The starting design is a 70-residue minibinder that lays two helices and an N-terminal loop against a nucleotide kinase from Bdelloidea.

Target sequence: MVDIIFIGGSPGSGKTSVCNLINQDKSWVLIDFGWLREFHLNREWSNTSDEEEHMSFENLIFILKNYHRYGYKNVLVNDLSDERLSQLSNYLSSDEFKYLIITLTVGNDDILKQRVLEPTRDSGFRNFERAIEVNRNIRQRELVRNEVQLDNTRMTVKETAEKVLEILEEFQKKL

Starting binder sequence: GLKPYDPNNPNDPDLDPMALLVYLEPLADQYMEKAKKKKAAGDPSGARLEKRVKEFRAWLADWREFLEAQ

Predicted complex (target, then binder):
Amino acid sequence: MVDIIFIGGSPGSGKTSVCNLINQDKSWVLIDFGWLREFHLNREWSNTSDEEEHMSFENLIFILKNYHRYGYKNVLVNDLSDERLSQLSNYLSSDEFKYLIITLTVGNDDILKQRVLEPTRDSGFRNFERAIEVNRNIRQRELVRNEVQLDNTRMTVKETAEKVLEILEEFQKKL
Amino acid sequence: GLKPYDPNNPNDPDLDPMALLVYLEPLADQYMEKAKKKKAAGDPSGARLEKRVKEFRAWLADWREFLEAQ
């Protein structure tokens, strides 16, 4: 069993759909970092500030530590900012927390563009140029501690979710 | 007493999880009202915001139920 599973990837990579499908079948806590980032504090701060993003990340860390104190396992975290993944070890010590990062990647820019522009997509984000840039940066950077990248270019949401669960099972065997 | 959540010091090791929950719940209500205003104005982002806020509120309710049972 792991404490936390982070699902990452660019807009249009399938993160939210995969998390929702897994959550339909599992009784795991699901936390969307977007909730913490998008829902403003009841104060004068702006959701567009770096300061508010940083506070939102600290809120996420506090919430994750709280679930850990109460013995929750397989806490599923959607949509943490890619640049925050390398910072997780500063806040979640490996002595106390076993976490896995699964980052979805798309190996074809045209396919990613089509996914971002899909009319039935739950997200309102349509900036495919930004999505392509983010996806390329993910594919080009070094792996983060405890990260597995999963190329889902030729996979359905269901196939991706099944592979995520397989990766998790393999990771748990090595603990 | 219960130490209030301070958004300027969110990593306080003495912070009770109920204090963070109490801080977040009114924000969810505020964003639900914003979503309803957007829908009434014909803004298509209103329905998406409402869906996301409902998910957030559901999580907060589950978390409250858990904390109160402890």
């Amino acid at each position: 069993m792991v404490d936390i599973i982070f699902i990452g990837g660019s807009p249009g990579s399938g993160k939210t759909s995969v998390c929702n499908l897994i959550n339909q079948d599992k009784s795991w806590v699901l936390i969307d970092f977007g909730w913490l980032r998008e829902f403003h504090l009841n104060r004068e701060w702006s959701n567009t500030s770096d300061e508010e993003e940083h506070m939102s990340f600290e809120n996420l860390i506090f919430i994750l530590k709280n679930y850990h104190r109460y013995g929750y396992k397989n806490v599923l975290v959607n949509d943490l900012s890619d640049e925050r993944l390398s910072q997780l070890s500063n806040y979640l010590s490996s002595d106390e927390f076993k976490y896995l990062i699964i980052t979805l990647t798309v190996g074809n820019d045209d396919i990613l563009k089509q996914r971002v522009l899909e009319p039935t997509r739950d997200s309102g984000f349509r900036n495919f140029e930004r999505a392509i840039e983010v996806n390329r940066n993910i594919r080009q950077r070094e792996l983060v501690r405890n990260e597995v990248q999963l190329d889902n270019t030729r996979m359905t949401v269901k196939e991706t979710a099944e592979k995520v669960l397989e990766i998790l099972e393999e990771f748990q065997k090595k603990l | 007493g219960l130490k209030p959540y301070d958004p300027n010091n969110p990593n306080d090791p003495d912070l009770d999880p109920m204090a963070l929950l109490v801080y977040l719940e009114p924000l969810a209500d505020q964003y639900m009202e914003k979503a309803k205003k957007k829908k009434a104005a014909g803004d298509p982002s209103g329905a998406r915001l409402e869906k996301r806020v409902k998910e957030f509120r559901a999580w907060l309710a589950d978390w409250r139920e858990f904390l109160e049972a402890q």

The binder's second helix supplies most of the contacts. Its Phe56, Trp59 and Trp63 cover a hydrophobic surface that includes the target's Trp35, Phe39, Ile63 and Tyr67, while its Lys51 and Arg52 form salt bridges with the target's Asp122 and Glu38, respectively. The first helix and the loop reach the target's Phe39 to Asn42 and its helix bearing Glu58, Asn59 and Phe62.

All structures and binding outcomes here are computed, not measured. Each variant makes substitutions in the best design so far and is compared with it.

## Variant 1

Problem: Classify the predicted effect of R48H on binding as increased, decreased or unchanged.

Solution: Essentially unchanged. In the binder's second helix, Arg48 rests against the target's Gly124. Histidine instead touches the target's Ser123 and hydrogen-bonds to the Asp122 backbone, apparently an even trade. The starting design stays.

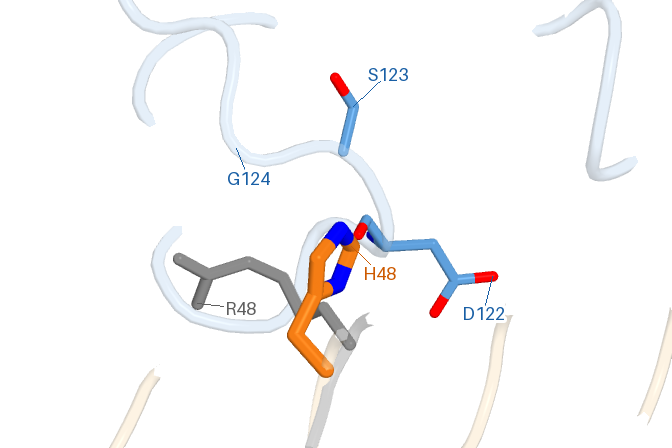
R48H beside the target's Asp122, Ser123 and Gly124, with the old side chain gray, the new one orange and target residues blue. In every panel, a dashed line is a polar contact in that particular model; the text goes by what most predictions agree on, which may be fewer bonds.

## Variant 2

Problem: If we swap in R52Y and V53L, does the modelled binder hold the target any differently?

Solution: Yes, its predicted hold weakens, and no reliable pose emerges. Both second-helix residues originally contact the target's Phe39. Tyrosine cannot reproduce the arginine's salt bridge to the target's Glu38, and leucine needs more room than valine. Either could be responsible, and neither is kept.

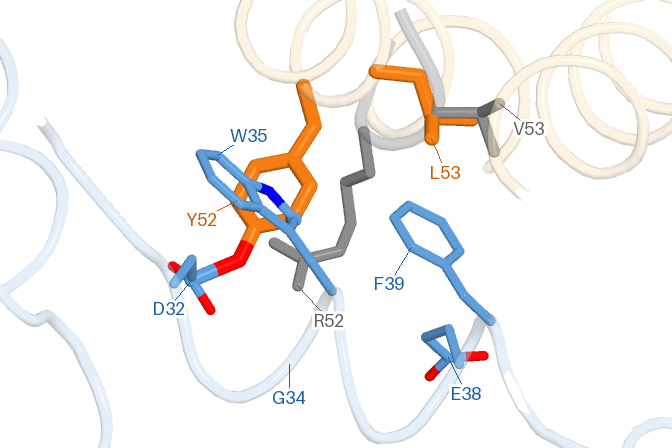
R52Y and V53L near the target's Trp35, Glu38 and Phe39.

## Variant 3

Problem: Is the D16K variant predicted to bind more tightly than the best design so far?

Solution: Yes, much more tightly, and D16K is carried forward. This loop residue only grazes the target's Phe62 before and after, so its own contacts do not explain the gain. Elsewhere, binder Leu20 reaches the target's Asn59 and binder Trp63 hydrogen-bonds to the target's Asn66, while binder Leu27 leaves the target's Asn42. The charge reversal may act indirectly, by resettling the loop.

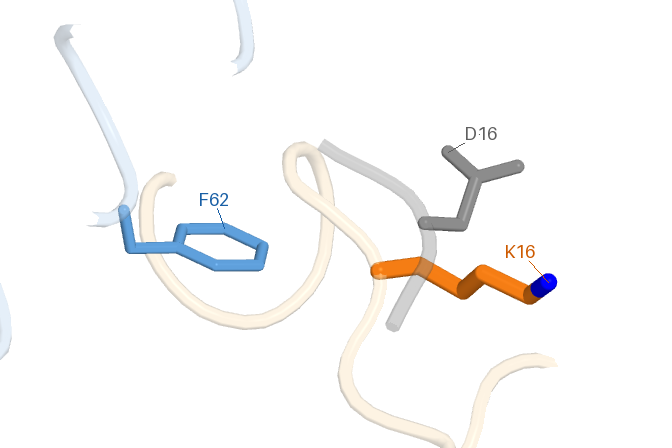
D16K beside the target's Phe62.

## Variant 4

Problem: True or false: Y23F would boost the binder's predicted affinity.

Solution: False; predicted affinity falls sharply, and the complex cannot be modelled with confidence. Tyr23, in the binder's first helix, merely brushes the target's His40 and Leu41. Phenylalanine removes only the hydroxyl, which suggests that this group matters, though the contacts do not show why. Tyrosine stays.

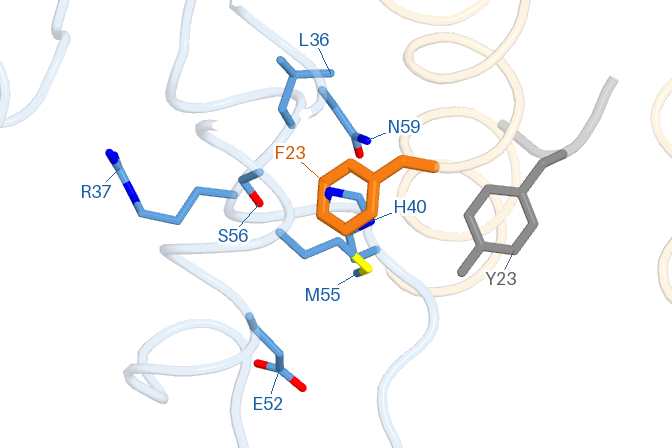
Y23F laid onto the earlier design's pose, near the target's Leu36, His40, Met55 and Asn59.

## Variant 5

Problem: What is your best estimate: do K16M, L27M, R48S and Q70L together strengthen, weaken or preserve binding?

Solution: They greatly weaken it, by this estimate, leaving no dependable pose. The set removes the recently added Lys16 and alters binder residues lying against the target's His40 and Leu41 (Leu27), Ser123 and Gly124 (Arg48), and Tyr70 (Gln70). No single cause can be identified, and all are dropped.

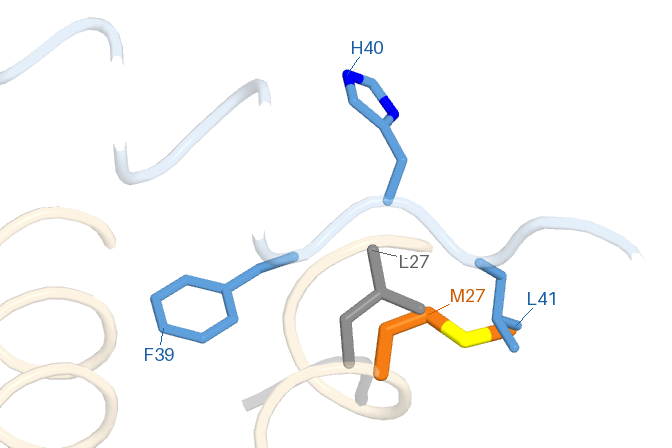
L27M laid onto the earlier design's pose, beside the target's Phe39, His40 and Leu41.

## Variant 6

Problem: Is predicted binding increased, decreased or unchanged by Q30F with K51H?

Solution: Greatly decreased, with the binder's placement now uncertain. Binder Gln30 has no lasting target contact, but Lys51 pairs with the target's Asp122. Histidine is shorter and mostly neutral, so losing that salt bridge is a plausible cause, although the phenylalanine may contribute. Both are discarded.

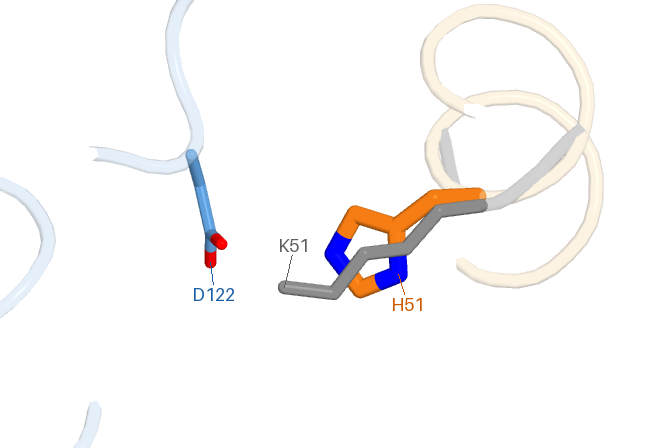
K51H laid onto the earlier design's pose, beside the target's Asp122.

## Variant 7

Problem: With Y31F and K34L swapped in, does the predicted grip on the target change?

Solution: Yes, the modelled binder holds on better, and both first-helix substitutions are kept. Binder Tyr31 contacts only the target's Phe39, whereas phenylalanine also reaches Arg43 and Trp45. Leucine replaces an unengaged lysine and leans on the target's Glu44, and binder Leu49 gains contact with the target's Trp45. Together, the less polar side chains seem to extend the packing along this target loop.

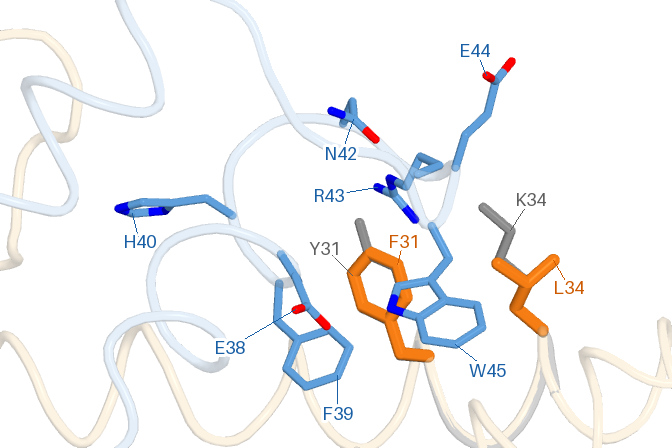
Y31F and K34L against the target's Phe39, Arg43, Glu44 and Trp45.

## Variant 8

Problem: Should the variant with N11D, Y23F, Q30E and K37E bind more tightly in the model than the best design so far?

Solution: No; predicted binding is far weaker, with no trustworthy pose. Binder Asn11 hydrogen-bonds to the target's Glu58 and binder Gln30 now does so to the target's Arg43, while Lys37 has no steady partner. Aspartate could repel Glu58, but Y23F was already damaging alone, so the added acids cannot be judged. None is retained.

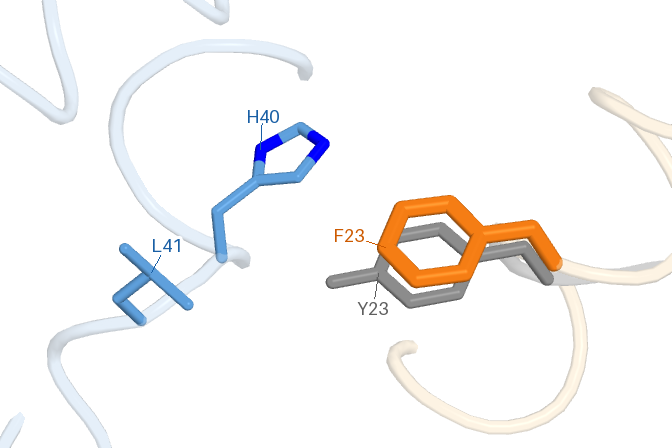
Y23F beside the target's His40 and Leu41.

## Variant 9

Problem: True or false: N11D with L24Y would raise predicted affinity.

Solution: False; computed affinity drops steeply. In the binder's first helix, Leu24 hardly reaches the target's Leu36, while tyrosine packs against it and hydrogen-bonds to the target's Asn59. However, Asp11 loses the asparagine's bond to the target's Glu58, as expected for two acids, and binder Trp63 loses its bond to the target's Asn66. These losses may outweigh the tyrosine's contacts. The pair is set aside.

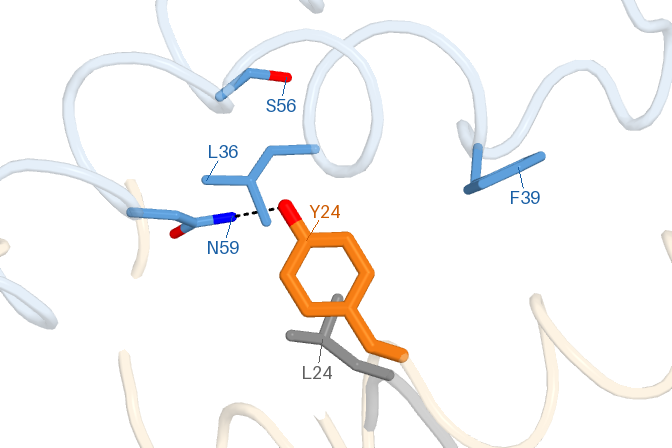
L24Y near the target's Leu36, Phe39, Ser56 and Asn59.

## Variant 10

Problem: Would you estimate that N11D with L15N strengthens, weakens or preserves binding?

Solution: The pair weakens it greatly, by this estimate, and is not kept. Binder Asp11 again lets go of the target's Glu58, and the Trp63 hydrogen bond again disappears. Binder Leu15 lies against the target's Phe62, a ring that polar asparagine scarcely touches. Both substitutions plausibly loosen the binder's loop.

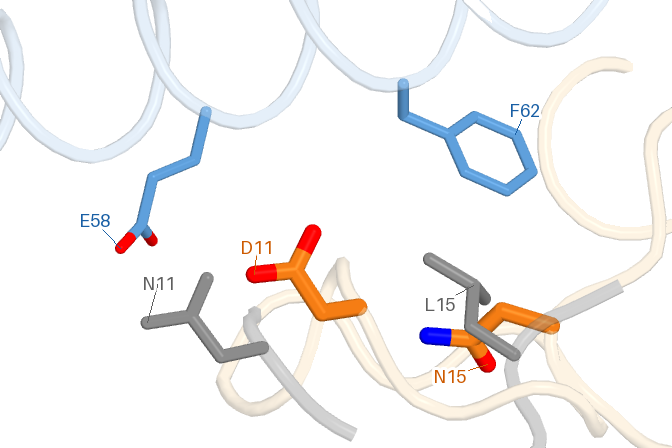
L15N and N11D beside the target's Phe62 and Glu58.

## Variant 11

Problem: Classify the combined predicted effect of N8K, L24Y, L27N and F66A on binding: increased, decreased or unchanged?

Solution: Increased, and all four are carried forward. Binder Tyr24 reaches much farther than leucine, contacting the target's Leu36, Phe39 and His40 and hydrogen-bonding to Asn59. Binder Asn27 keeps the leucine's contact with the target's His40 and adds packing and a backbone hydrogen bond with Phe39.

Binder position 8 stays unengaged, and Ala66 gives up the target's Tyr67 and Tyr70, retaining only Tyr72. The first-helix pair looks the likeliest source of the gain, but this variant does not isolate it.

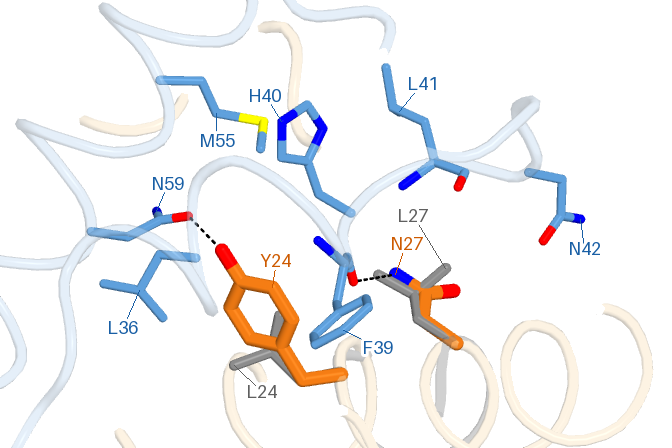
L24Y and L27N among the target's Leu36, Phe39, His40 and Asn59.

## Variant 12

Problem: If we swap in Y24N, does the modelled hold on the target differ?

Solution: Yes, it is predicted to be far looser, and no convincing pose remains. Asparagine can hydrogen-bond, but is probably too short and polar to span the target's Leu36, Phe39, His40 and Asn59 as the ring does. The binder keeps Tyr24.

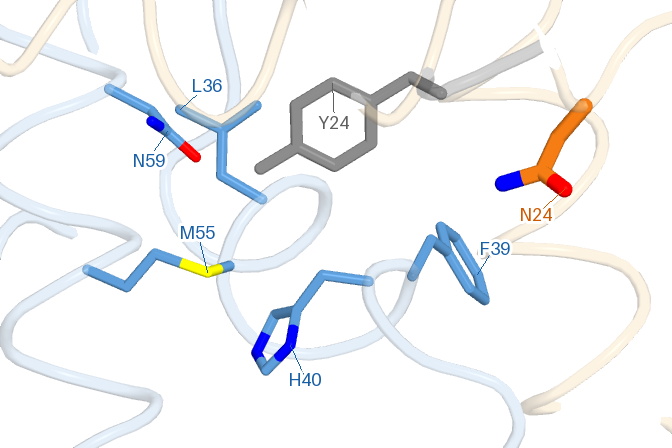
Y24N laid onto the earlier design's pose, near the target's Leu36, Phe39, His40 and Asn59.

## Variant 13

Problem: Does Y23E give tighter predicted binding than the best design so far?

Solution: No; predicted binding is much weaker, so tyrosine stays. Both side chains contact the target's His40, but the binder's loop rearranges. Despite some new contacts, its Tyr5, Pro10 and Leu15 lose the target's Asn59, Glu58 and Phe62, respectively. Binder Tyr23 may help position that loop, a job that could need both ring and hydroxyl, given the Y23F result.

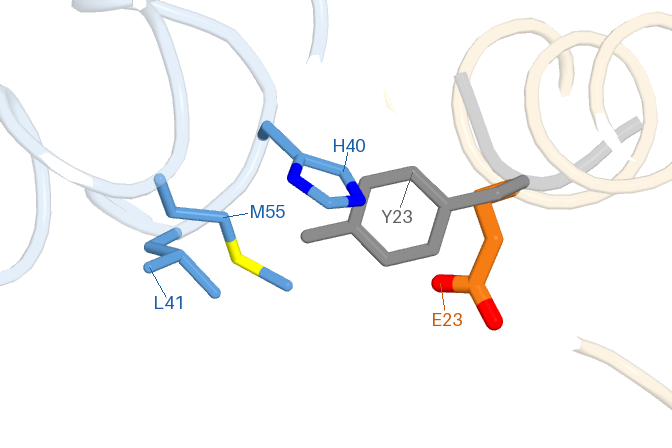
Y23E near the target's His40, Leu41 and Met55.

## Variant 14

Problem: True or false: P7G, F31Y, E55I and Q70R together would boost predicted affinity.

Solution: False; it falls substantially, and the set is dropped. Binder Tyr31 keeps the phenylalanine's packing and adds hydrogen bonds to the target backbone at Glu38, His40 and Arg43. Binder Ile55 still contacts the target's Trp35 and removes a like charge near its Asp122. Yet binder Gly7 loses the proline's contact with the target's Leu41, while Arg70 and Arg52 withdraw from the target's Tyr70 and Trp35, respectively. Lost packing or a floppier loop may offset the new bonds.

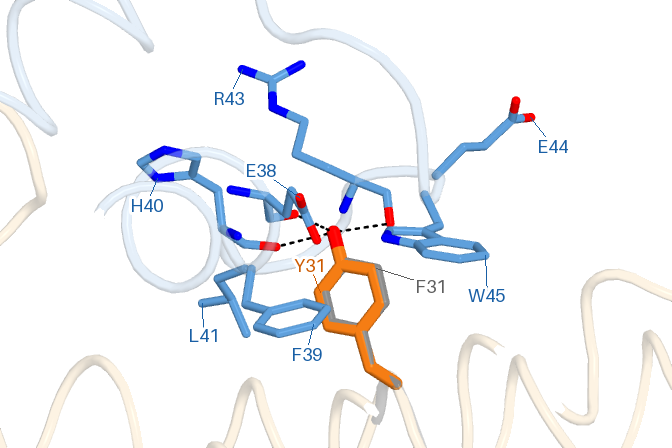
F31Y beside the target's Glu38, Phe39, His40, Arg43 and Trp45.

## Variant 15

Problem: By your best estimate, do L15N, Y23M, F31H and Q70H strengthen, weaken or preserve binding?

Solution: They weaken predicted binding markedly, and none is kept. Binder Asn15 and Met23 only skim the target's Phe62 and His40, respectively. Binder His31 retains the target's Phe39 but loses Arg43 and Trp45, while His70 maintains the glutamine's contact. Binder Tyr5 and Pro10 again lose the target's Asn59 and Glu58. Thinner packing at several sites probably shares the blame.

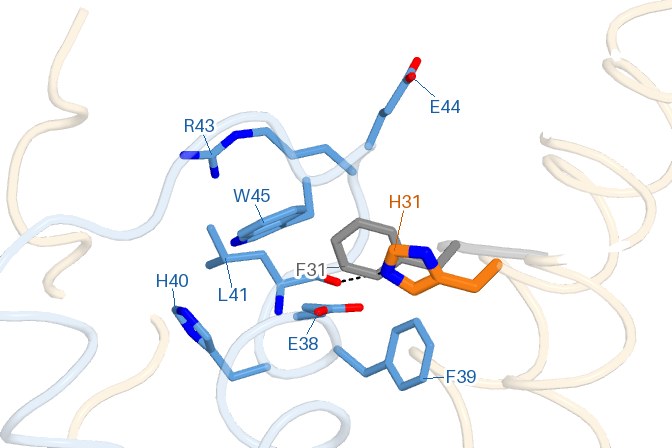
F31H near the target's Phe39, Arg43 and Trp45.

## Variant 16

Problem: Does R52Y alone leave predicted binding increased, decreased or unchanged?

Solution: Greatly decreased, without a credible pose. Binder Arg52 now forms salt bridges with the target's Asp32 and Glu38 while lying against Trp35 and Phe39. Tyrosine offers a packing surface but no positive charge, which likely explains the loss. Arginine stays.

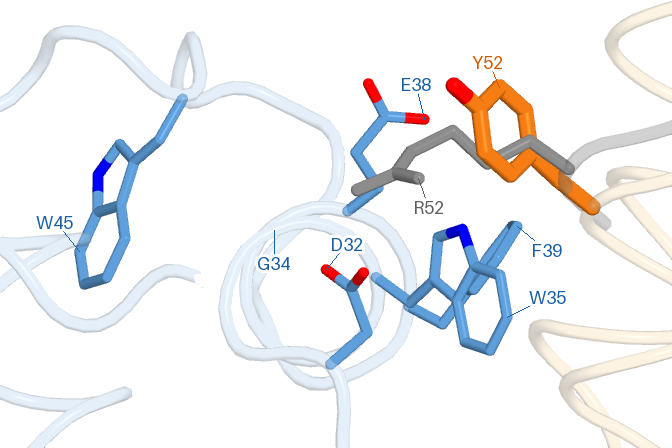
R52Y among the target's Asp32, Trp35, Glu38 and Phe39.

## What the target wants

The best design overall is variant 11, which carries N8K, D16K, L24Y, L27N, Y31F, K34L and F66A. It has a confidently modelled interface and is predicted to bind far better than the start.

Final binder sequence: GLKPYDPKNPNDPDLKPMALLVYYEPNADQFMELAKKKKAAGDPSGARLEKRVKEFRAWLADWREALEAQ

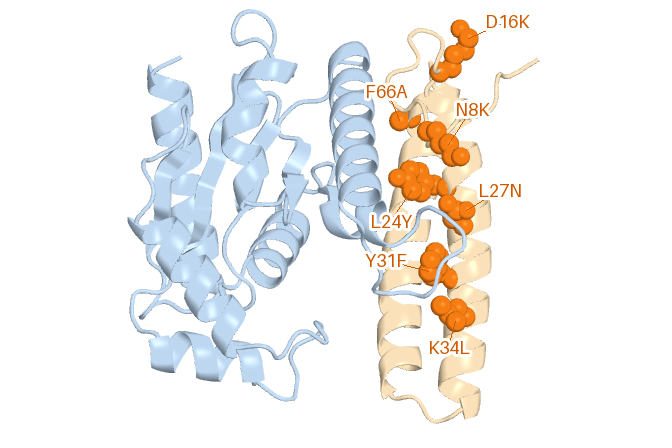
The whole final complex, with the target pale blue, the binder pale orange and side chains that differ from the start as orange spheres.

The predictions favor broad aromatic packing with well-placed polar anchors. Binder Phe56, Trp59 and Trp63, never varied here, cover the target's Trp35, Phe39, Ile63 and Tyr67. Around the target's Phe39 and its adjoining loop, the favored binder has Tyr24 combining a ring with a hydrogen bond, Asn27 bonding to the backbone, and hydrophobic Phe31, though the last two arrived only with other substitutions.

They also favor positive binder side chains facing the target's acids: Arg52 for Asp32 and Glu38 and, less certainly, Lys51 for Asp122. Lysine is preferred to aspartate at binder position 16, and tyrosine to phenylalanine or glutamate at 23, both perhaps for indirect reasons. Position 48 accepts arginine or histidine.

On these predictions, avoid replacing binder Tyr23, shrinking Tyr24 to asparagine or removing the charge of Arg52. Evidence from combined substitutions also argues against an acid at binder position 11, facing the target's Glu58, and a small polar residue at 15, facing its Phe62.